Interface edits in a minibinder directed at a colicin D domain-containing protein

The starting design was a helical minibinder of 94 residues, set against a colicin D domain-containing protein from Actinomycetes. Every structure and binding effect described here was computed rather than measured.

Target sequence: MHAADFGVSGPYNKANGQAFIGAVERFMKSPGAIQVRGTFRGQDAIHYVDPDTGLHASFAANGPSVGEYLGGWKSGGDQLTYLLQQGKL

Starting design: MEEAILKLLREVGEANGLIGKAKKTDPKKFERLKKKYVKRESRKADKVIKKLEKDPKYDEIVKMIKPGMKVFRNYPGIDISAHLERIRREVLSQ

Co-folded model of the target and the binder:
Amino acid sequence: MHAADFGVSGPYNKANGQAFIGAVERFMKSPGAIQVRGTFRGQDAIHYVDPDTGLHASFAANGPSVGEYLGGWKSGGDQLTYLLQQGKL
Amino acid sequence: MEEAILKLLREVGEANGLIGKAKKTDPKKFERLKKKYVKRESRKADKVIKKLEKDPKYDEIVKMIKPGMKVFRNYPGIDISAHLERIRREVLSQ
Repeated sequence: MHAADFGVSGPYNKANGQAFIGAVERFMKSPGAIQVRGTFRGQDAIHYVDPDTGLHASFAANGPSVGEYLGGWKSGGDQLTYLLQQGKL
Repeated sequence: MEEAILKLLREVGEANGLIGKAKKTDPKKFERLKKKYVKRESRKADKVIKKLEKDPKYDEIVKMIKPGMKVFRNYPGIDISAHLERIRREVLSQ
């Protein structure tokens, strides 16, 4: 879990976990979060990515787990370029 | 104004889809399609954005179009169809 990348600092606890979920939701709703279809470890996914900062959050795109959060963090350098060129994490 | 936005989204989506398909299969075609479409569709988008920026009604839509076009320009062929559909839904809800 990369809560600090989404602006949630402090220890892992229930309150910070709920704050993390809220922060991811706000990011997904932001107009600058570009939706890129691709894969996450081979799983079909929708990536929400801010191309300027490298912040991203990925969700299952289909199947029984559709909509499930797969992961998110701030990518930089080669990883961000790869995500935006290939849609893969 | 909505019709102009919808036309832009359709044209960018079609161009990006062709580029993305070629990216997977044909490097020479990929480069040719990028050269043909990226600058052309970006110019169209700039004109639409300029008109939209005159009317605060479209501020949220502009905030979505600009980063979408940045990704199309810098990473042509990546599948942003979900993002274009998000914009389309926002336009149709006006």

The binder's third helix lay across target Pro31, Gly32, Ile34 and Pro51 and formed a salt bridge to Asp52. The following loop spanned the target's strand at Val36 and Arg37 and its helix at Leu84 to Gln86. The binder's fourth helix rested on the same strand, while its first reached target Gln85.

The first step changed binder lysine 23 to glutamate and arginine 86 to glutamine. Both had hydrogen-bonded to the target backbone, Lys23 at Gln85 and Arg86 at Lys29 and Ser30. The edits yielded a binder predicted to grip far less firmly than the running best, then the starting design. Glu23 only grazed target Gln86, and the new glutamine bonded to target Gln35. Glutamate cannot donate a hydrogen bond as lysine does, which may explain part of the loss.

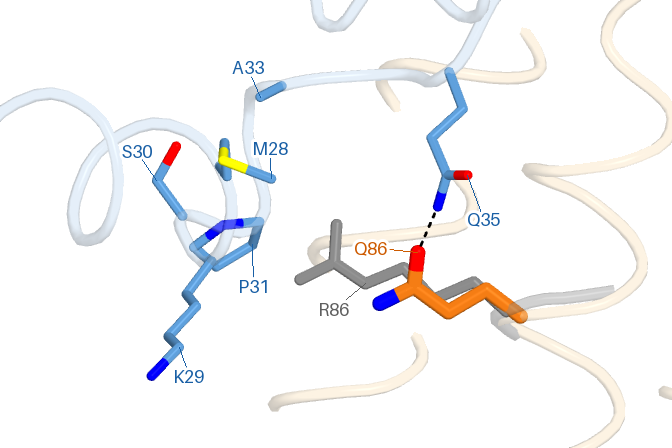
Arginine 86 to glutamine near target Lys29, Ser30 and Gln35, with the old side chain gray, the new one orange and target residues blue. Only one of the repeated predictions is pictured each time, with dashes for its possible hydrogen bonds; the text counts only contacts that most of the models share.

The second step changed lysine 23 to proline, histidine 83 to serine and arginine 86 to tryptophan, replacing the same backbone partners and a ring that lay against target Ile34 and Gln35. When binding was assessed, the variant was predicted to bind much less strongly than the running best. It could not be placed reliably on the target. Proline may have disturbed the first helix, and serine was probably too small to replace the ring.

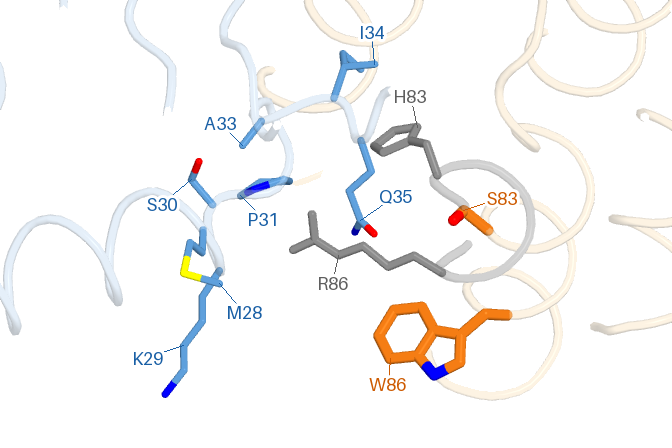
Arginine 86 to tryptophan and histidine 83 to serine, overlaid on the earlier pose near target Lys29, Ile34 and Gln35.

Next came tyrosine 75 to proline, aspartate 79 to isoleucine and histidine 83 to aspartate. Tyr75 had rested on target Leu84 and Gln85, Asp79 had paired backbone to backbone with target Arg37, and His83 had covered the adjoining strand. The set amounted to a large downgrade in predicted binding. No dependable arrangement emerged, plausibly because aromatic surface was lost and proline constrained the loop.

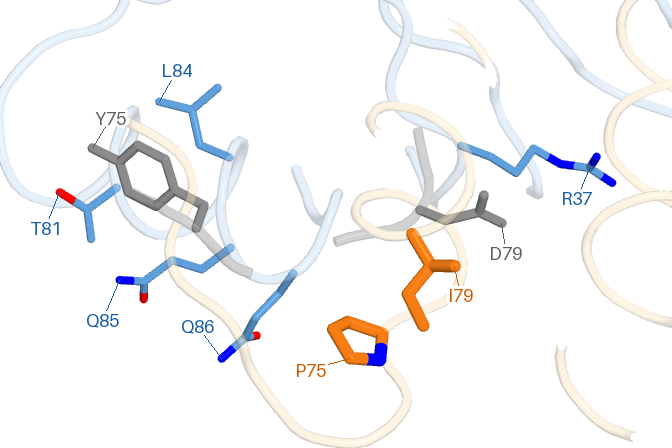
Aspartate 79 to isoleucine and tyrosine 75 to proline, with target Arg37, Leu84 and Gln85.

The fourth step changed proline 67 to threonine and alanine 82 to leucine. Pro67 had sat against target Gly32 and Ile34, whereas Ala82 scarcely reached target Gln35 and Ile46. Relative to the running best, the edits made the modelled interaction weaker. Thr67 bonded to the backbone of target Pro31 and met Gly32 and Pro51, Leu82 reached target Gln35 and Ile46, and binder Ile80 settled against target Ile34. These added contacts did not explain the decline.

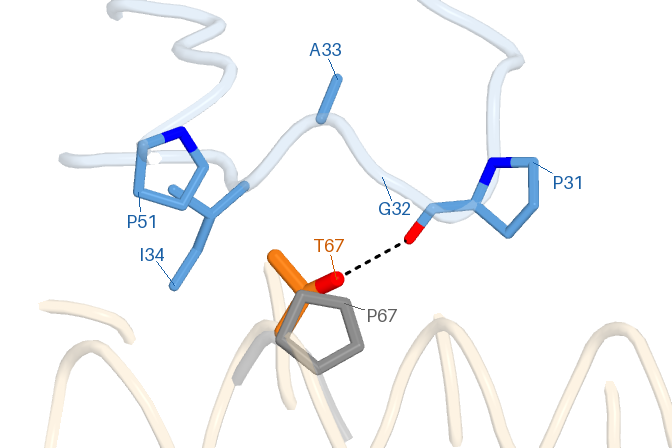
Proline 67 to threonine among target Pro31, Gly32, Ile34 and Pro51.

The fifth step combined glutamate 60 to arginine, alanine 82 to lysine and arginine 86 to isoleucine. Glu60 had skimmed target Pro31, Ala82 had lain near the strand, and Arg86 had held the target backbone. The resulting binder was expected to grip far less firmly than the running best. Arg60 bonded to the backbone of target Lys29 and Lys82 lay on target Gln35 and Ile46, but Ile86 made little contact. Placing a positive charge near target Arg37 may have been costly, though that edit was not tested alone.

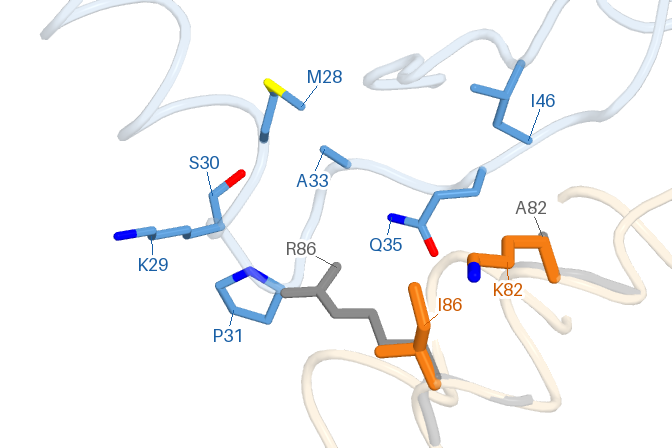
Arginine 86 to isoleucine and alanine 82 to lysine, with target Lys29, Gln35 and Ile46.

The sixth step changed valine 71 to serine, tyrosine 75 to alanine and isoleucine 80 to valine. Val71 had covered target Ile34 and Pro51, Tyr75 had met the target helix, and Ile80 had brushed the strand. On assessment, computed binding fell far below that of the running best. Ser71 hardly reached target Ile34, Ala75 kept target Gln85 but lost Leu84, and Val80 remained peripheral. Binder Asn74 and Ile78 gained contacts with target Gln85, apparently too little to offset the lost hydrophobic cover.

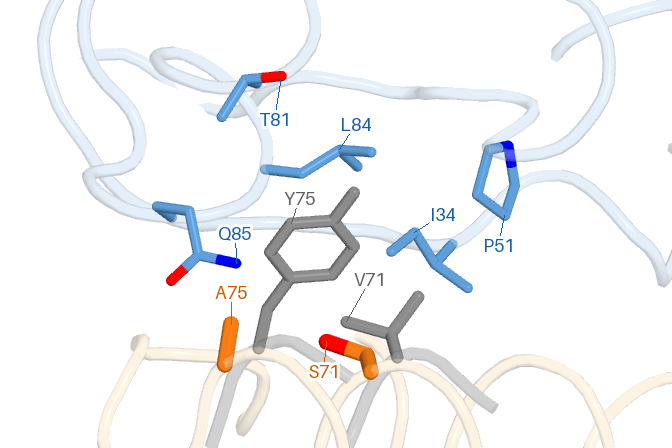
Tyrosine 75 to alanine and valine 71 to serine, with target Ile34, Pro51, Leu84 and Gln85.

Isoleucine 78 to methionine, isoleucine 80 to tyrosine and alanine 82 to tyrosine followed. Ile78 had nestled against target Val36, Leu84 and Gln86, while the others lay loosely by the strand. This was a large predicted downgrade. Met78 extended its contacts to target Gln85 and Gly87, Tyr80 stayed marginal, and Tyr82 bonded to target Arg37 and leaned on Ile46. The contacts left the result unexplained, although the new rings may have been hard to accommodate.

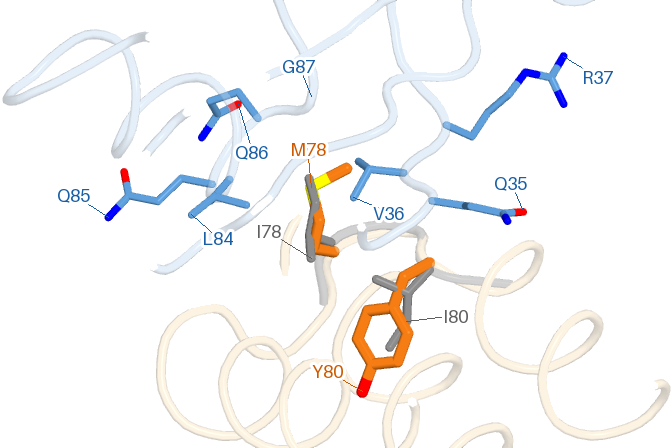
Isoleucine 78 to methionine and isoleucine 80 to tyrosine, with target Val36 and Leu84 to Gly87.

The eighth step changed glutamate 60, at the fringe of target Pro31, to glutamine, and lysine 70, salt-bridged to target Asp52, to leucine. The pair made the predicted interaction much weaker than that of the running best. Gln60 now lay on target Pro31 and Leu70 on target Pro51. Leucine cannot pair with a carboxylate, so the missing salt bridge was a likely contributor.

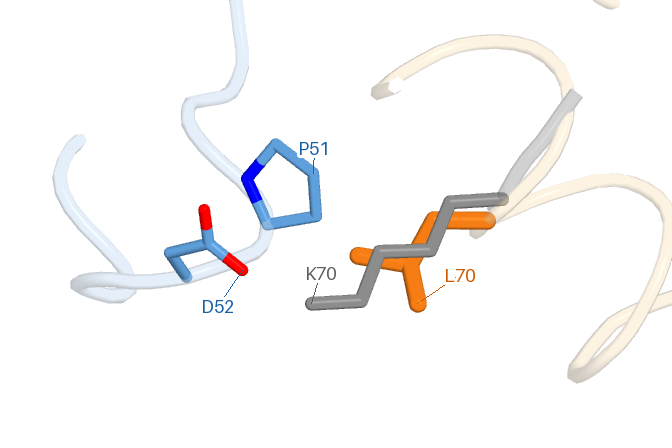
Lysine 70 to leucine beside target Pro51 and Asp52.

The ninth step changed methionine 64 to histidine, aspartate 79 to tryptophan and arginine 86 to tyrosine. Their respective target partners had been Pro31, Arg37 and the backbone of Lys29 and Ser30. These edits yielded a far looser modelled grip than the running best had, with no trustworthy placement. Histidine may have suited target Pro31 poorly, and tryptophan put bulk in place of a negative charge beside target Arg37.

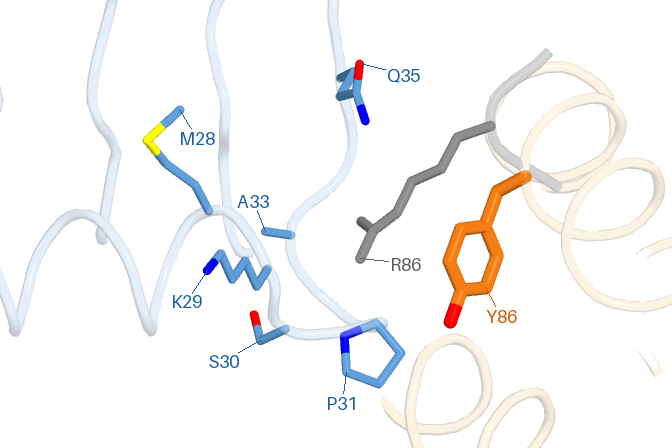
Arginine 86 to tyrosine, overlaid on the earlier pose near target Lys29, Ser30 and Gln35.

The tenth step, still made on the starting design, combined methionine 64 to isoleucine, alanine 82 to threonine and arginine 86 to tyrosine. Met64 had covered target Pro31, Ala82 had grazed the strand, and Arg86 had bonded to the target backbone. The variant was predicted to bind more strongly than the running best, and all three edits were carried forward. Ile64 stayed on target Pro31, Thr82 met target Gln35 and Ile46, and binder His83 gained a hydrogen bond to the backbone of target Gln35. Tyr86 only brushed that glutamine, while Pro67 loosened from target Gly32 and Ile34, and Val71 from target Pro51. A closer fit along the strand may have outweighed these losses. The bonds of Arg86 were evidently dispensable here, which pointed to the companion edits in the preceding step's decline.

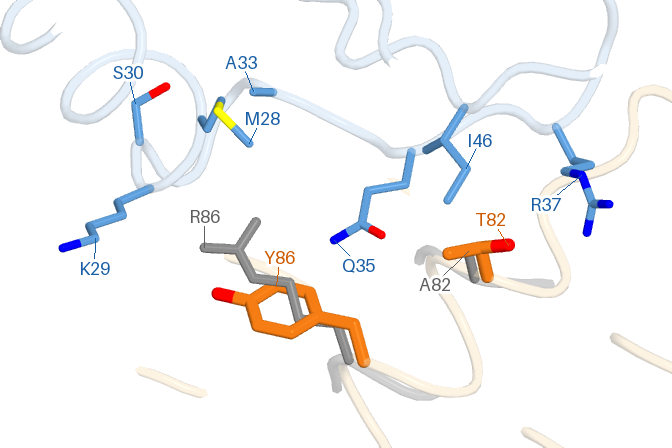
Arginine 86 to tyrosine and alanine 82 to threonine, with target Lys29, Gln35 and Ile46.

The eleventh step changed isoleucine 64 to valine, proline 67 to glutamine and tyrosine 75 to valine. Ile64 had rested on target Pro31, Pro67 lightly beside it, and Tyr75 on target Leu84 and Gln85. The combination was a severe downgrade to computed binding and left the binder's position uncertain. The smaller valines may have fallen short of both patches.

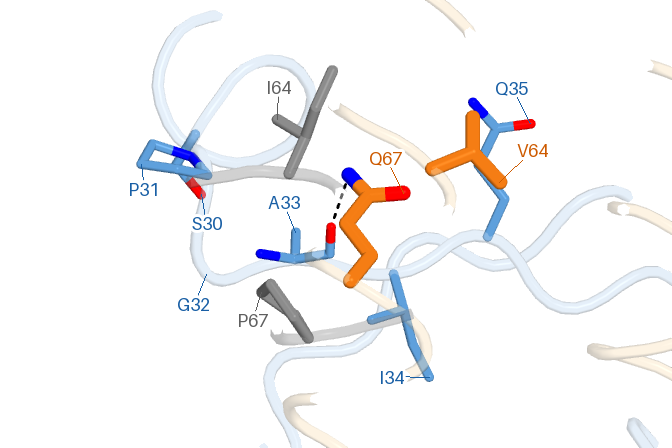
Proline 67 to glutamine and isoleucine 64 to valine near target Pro31, Gly32 and Ile34.

Isoleucine 64 to valine was then paired with lysine 70 to proline, at the contacts with target Pro31 and Asp52. Relative to the running best, this made the expected interaction far weaker. No reliable complex was obtained. Proline removed the charge needed for the salt bridge and probably distorted the third helix.

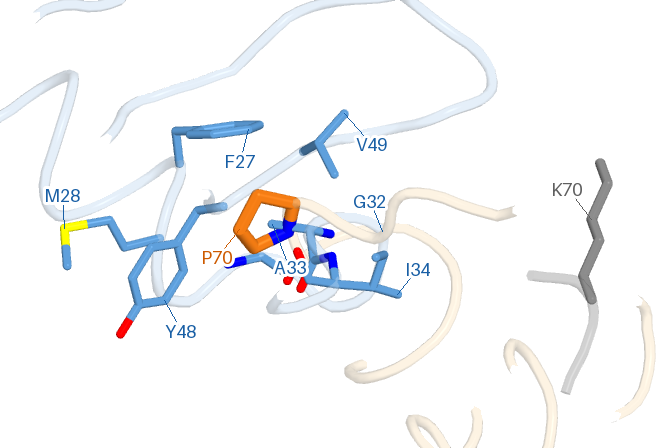
Lysine 70 to proline, overlaid on the earlier pose, with target Gly32, Ile34, Tyr48 and Val49.

The thirteenth step changed valine 71 to tyrosine and isoleucine 78 to methionine. Val71 had touched target Ile34, and Ile78 had touched target Val36, Leu84 and Gln86. The edits yielded a binder predicted to grip more firmly, and it became the running best. Tyr71 spanned target Ile34, Val36 and Leu84 and hydrogen-bonded to the leucine's backbone, while Met78 lay on target Gln85 and Gln86. Binder Pro67 regained target Gly32, and Thr82 lost target Ile46. Tyrosine plausibly suited this site because its ring could cover nonpolar residues while its hydroxyl reached the backbone, although neither edit was isolated.

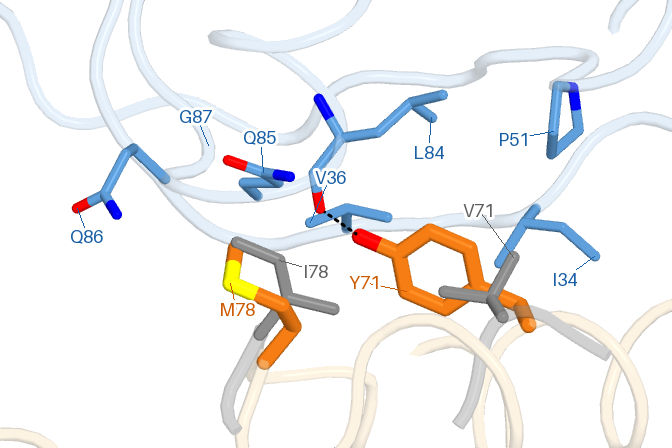
Isoleucine 78 to methionine and valine 71 to tyrosine, with target Ile34, Val36 and Leu84 to Gln86.

The fourteenth step changed lysine 63 to glutamate and returned tyrosine 71 to valine and tyrosine 86 to arginine. Lys63 had lain on target Pro31, Tyr71 had bridged strand and helix, and Tyr86 had skimmed target Lys29 and Gln35. When assessed, the variant bound much less strongly in the model than the running best. Its contacts could not be assigned with confidence, but valine probably could not span the same surface, and the charge reversal may have added to the cost.

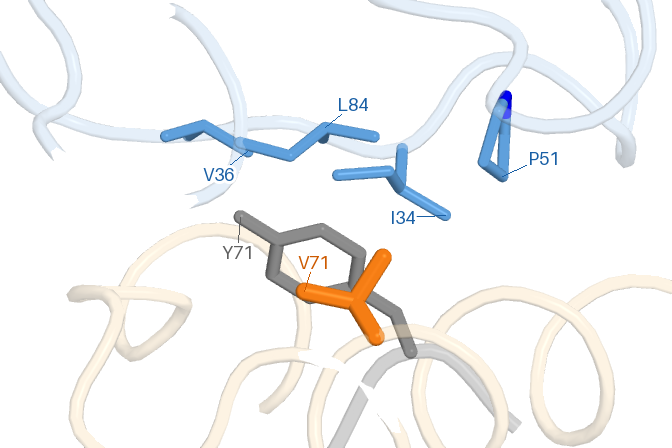
Tyrosine 71 to valine among target Ile34, Val36, Pro51 and Leu84.

Glycine 68 to methionine, tyrosine 75 to tryptophan and isoleucine 80 to valine came next. Gly68 and Ile80 had made glancing contact around target Ile34, and Tyr75 had sat on the target helix. This was a large downgrade in expected binding, without a dependable bound arrangement. The larger residues at binder positions 68 and 75 may have crowded the interface.

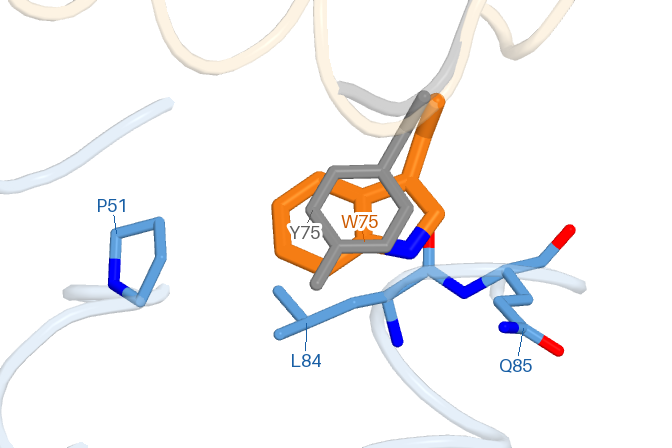
Tyrosine 75 to tryptophan, overlaid on the earlier pose near target Pro51, Leu84 and Gln85.

The sixteenth step changed proline 67, which lay on target Pro31 and Gly32, to tryptophan, and tyrosine 75, on target Leu84 and Gln85, to phenylalanine. The edits made the predicted interaction far weaker than that of the running best, and the binder's placement was unresolved. Tryptophan may have been too large beside the target loop, though a role for the lost tyrosine hydroxyl could not be excluded.

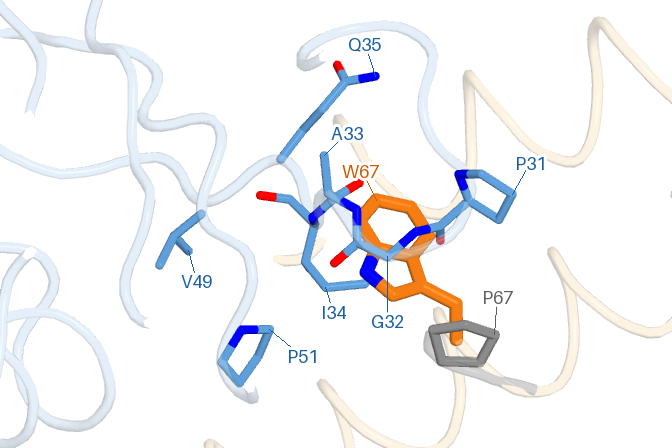
Proline 67 to tryptophan, overlaid on the earlier pose near target Pro31, Gly32 and Ile34.

The seventeenth step changed tyrosine 71 to methionine, tyrosine 75 to isoleucine and aspartate 79 to asparagine. Both tyrosines had met target Leu84, and Asp79 had paired with target Arg37. The resulting binder was computed to grip far less firmly than the running best and could not be positioned reliably. Losing both rings and the charge beside the arginine probably undermined the centre of the interface.

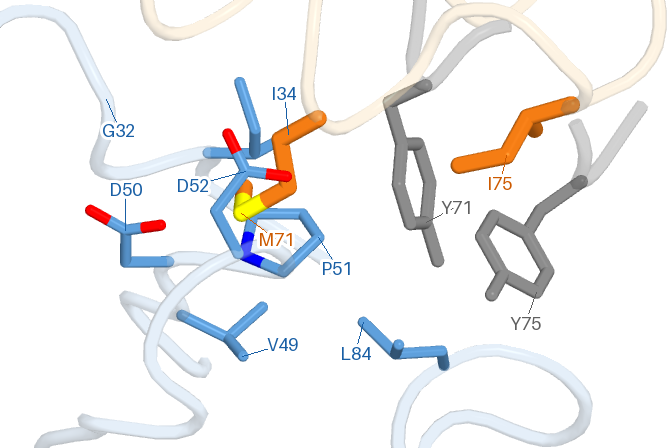
Tyrosine 71 to methionine and tyrosine 75 to isoleucine, overlaid on the earlier pose near target Ile34, Pro51 and Leu84.

The best design overall came from the thirteenth step and carried Ile64, Tyr71, Met78, Thr82 and Tyr86. It was predicted to bind better than the start, through a confidently modelled interface.

Final design: MEEAILKLLREVGEANGLIGKAKKTDPKKFERLKKKYVKRESRKADKVIKKLEKDPKYDEIVKIIKPGMKYFRNYPGMDISTHLEYIRREVLSQ

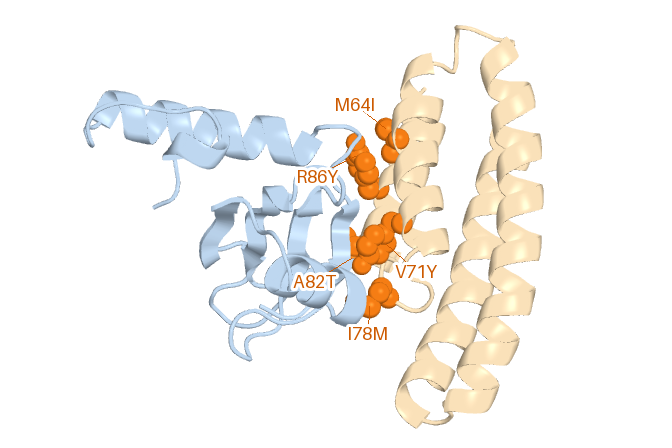
The final complex, with the target pale blue, the binder pale orange and side chains that differ from the start as orange spheres.

The predictions favored a binder that covered target Ile34, Val36 and Leu84 while hydrogen-bonding to nearby backbone. On the binder, this meant tyrosines at 71 and 75 with methionine at 78, and Asp79, a modest threonine at 82 and His83 along the target strand. Around these, they favored lysine at 70 for target Asp52, lysine at 23 for the backbone of target Gln85, and Lys63 with a compact Pro67 against target Pro31. Binder position 86 did not need arginine. Although edits were only tested in combination, the predictions argued against new prolines, smaller residues at 71, 75 or 83, bulky rings at 67, 79 or 80, and loss of the interface lysines. Extra contacts alone did not ensure stronger predicted binding.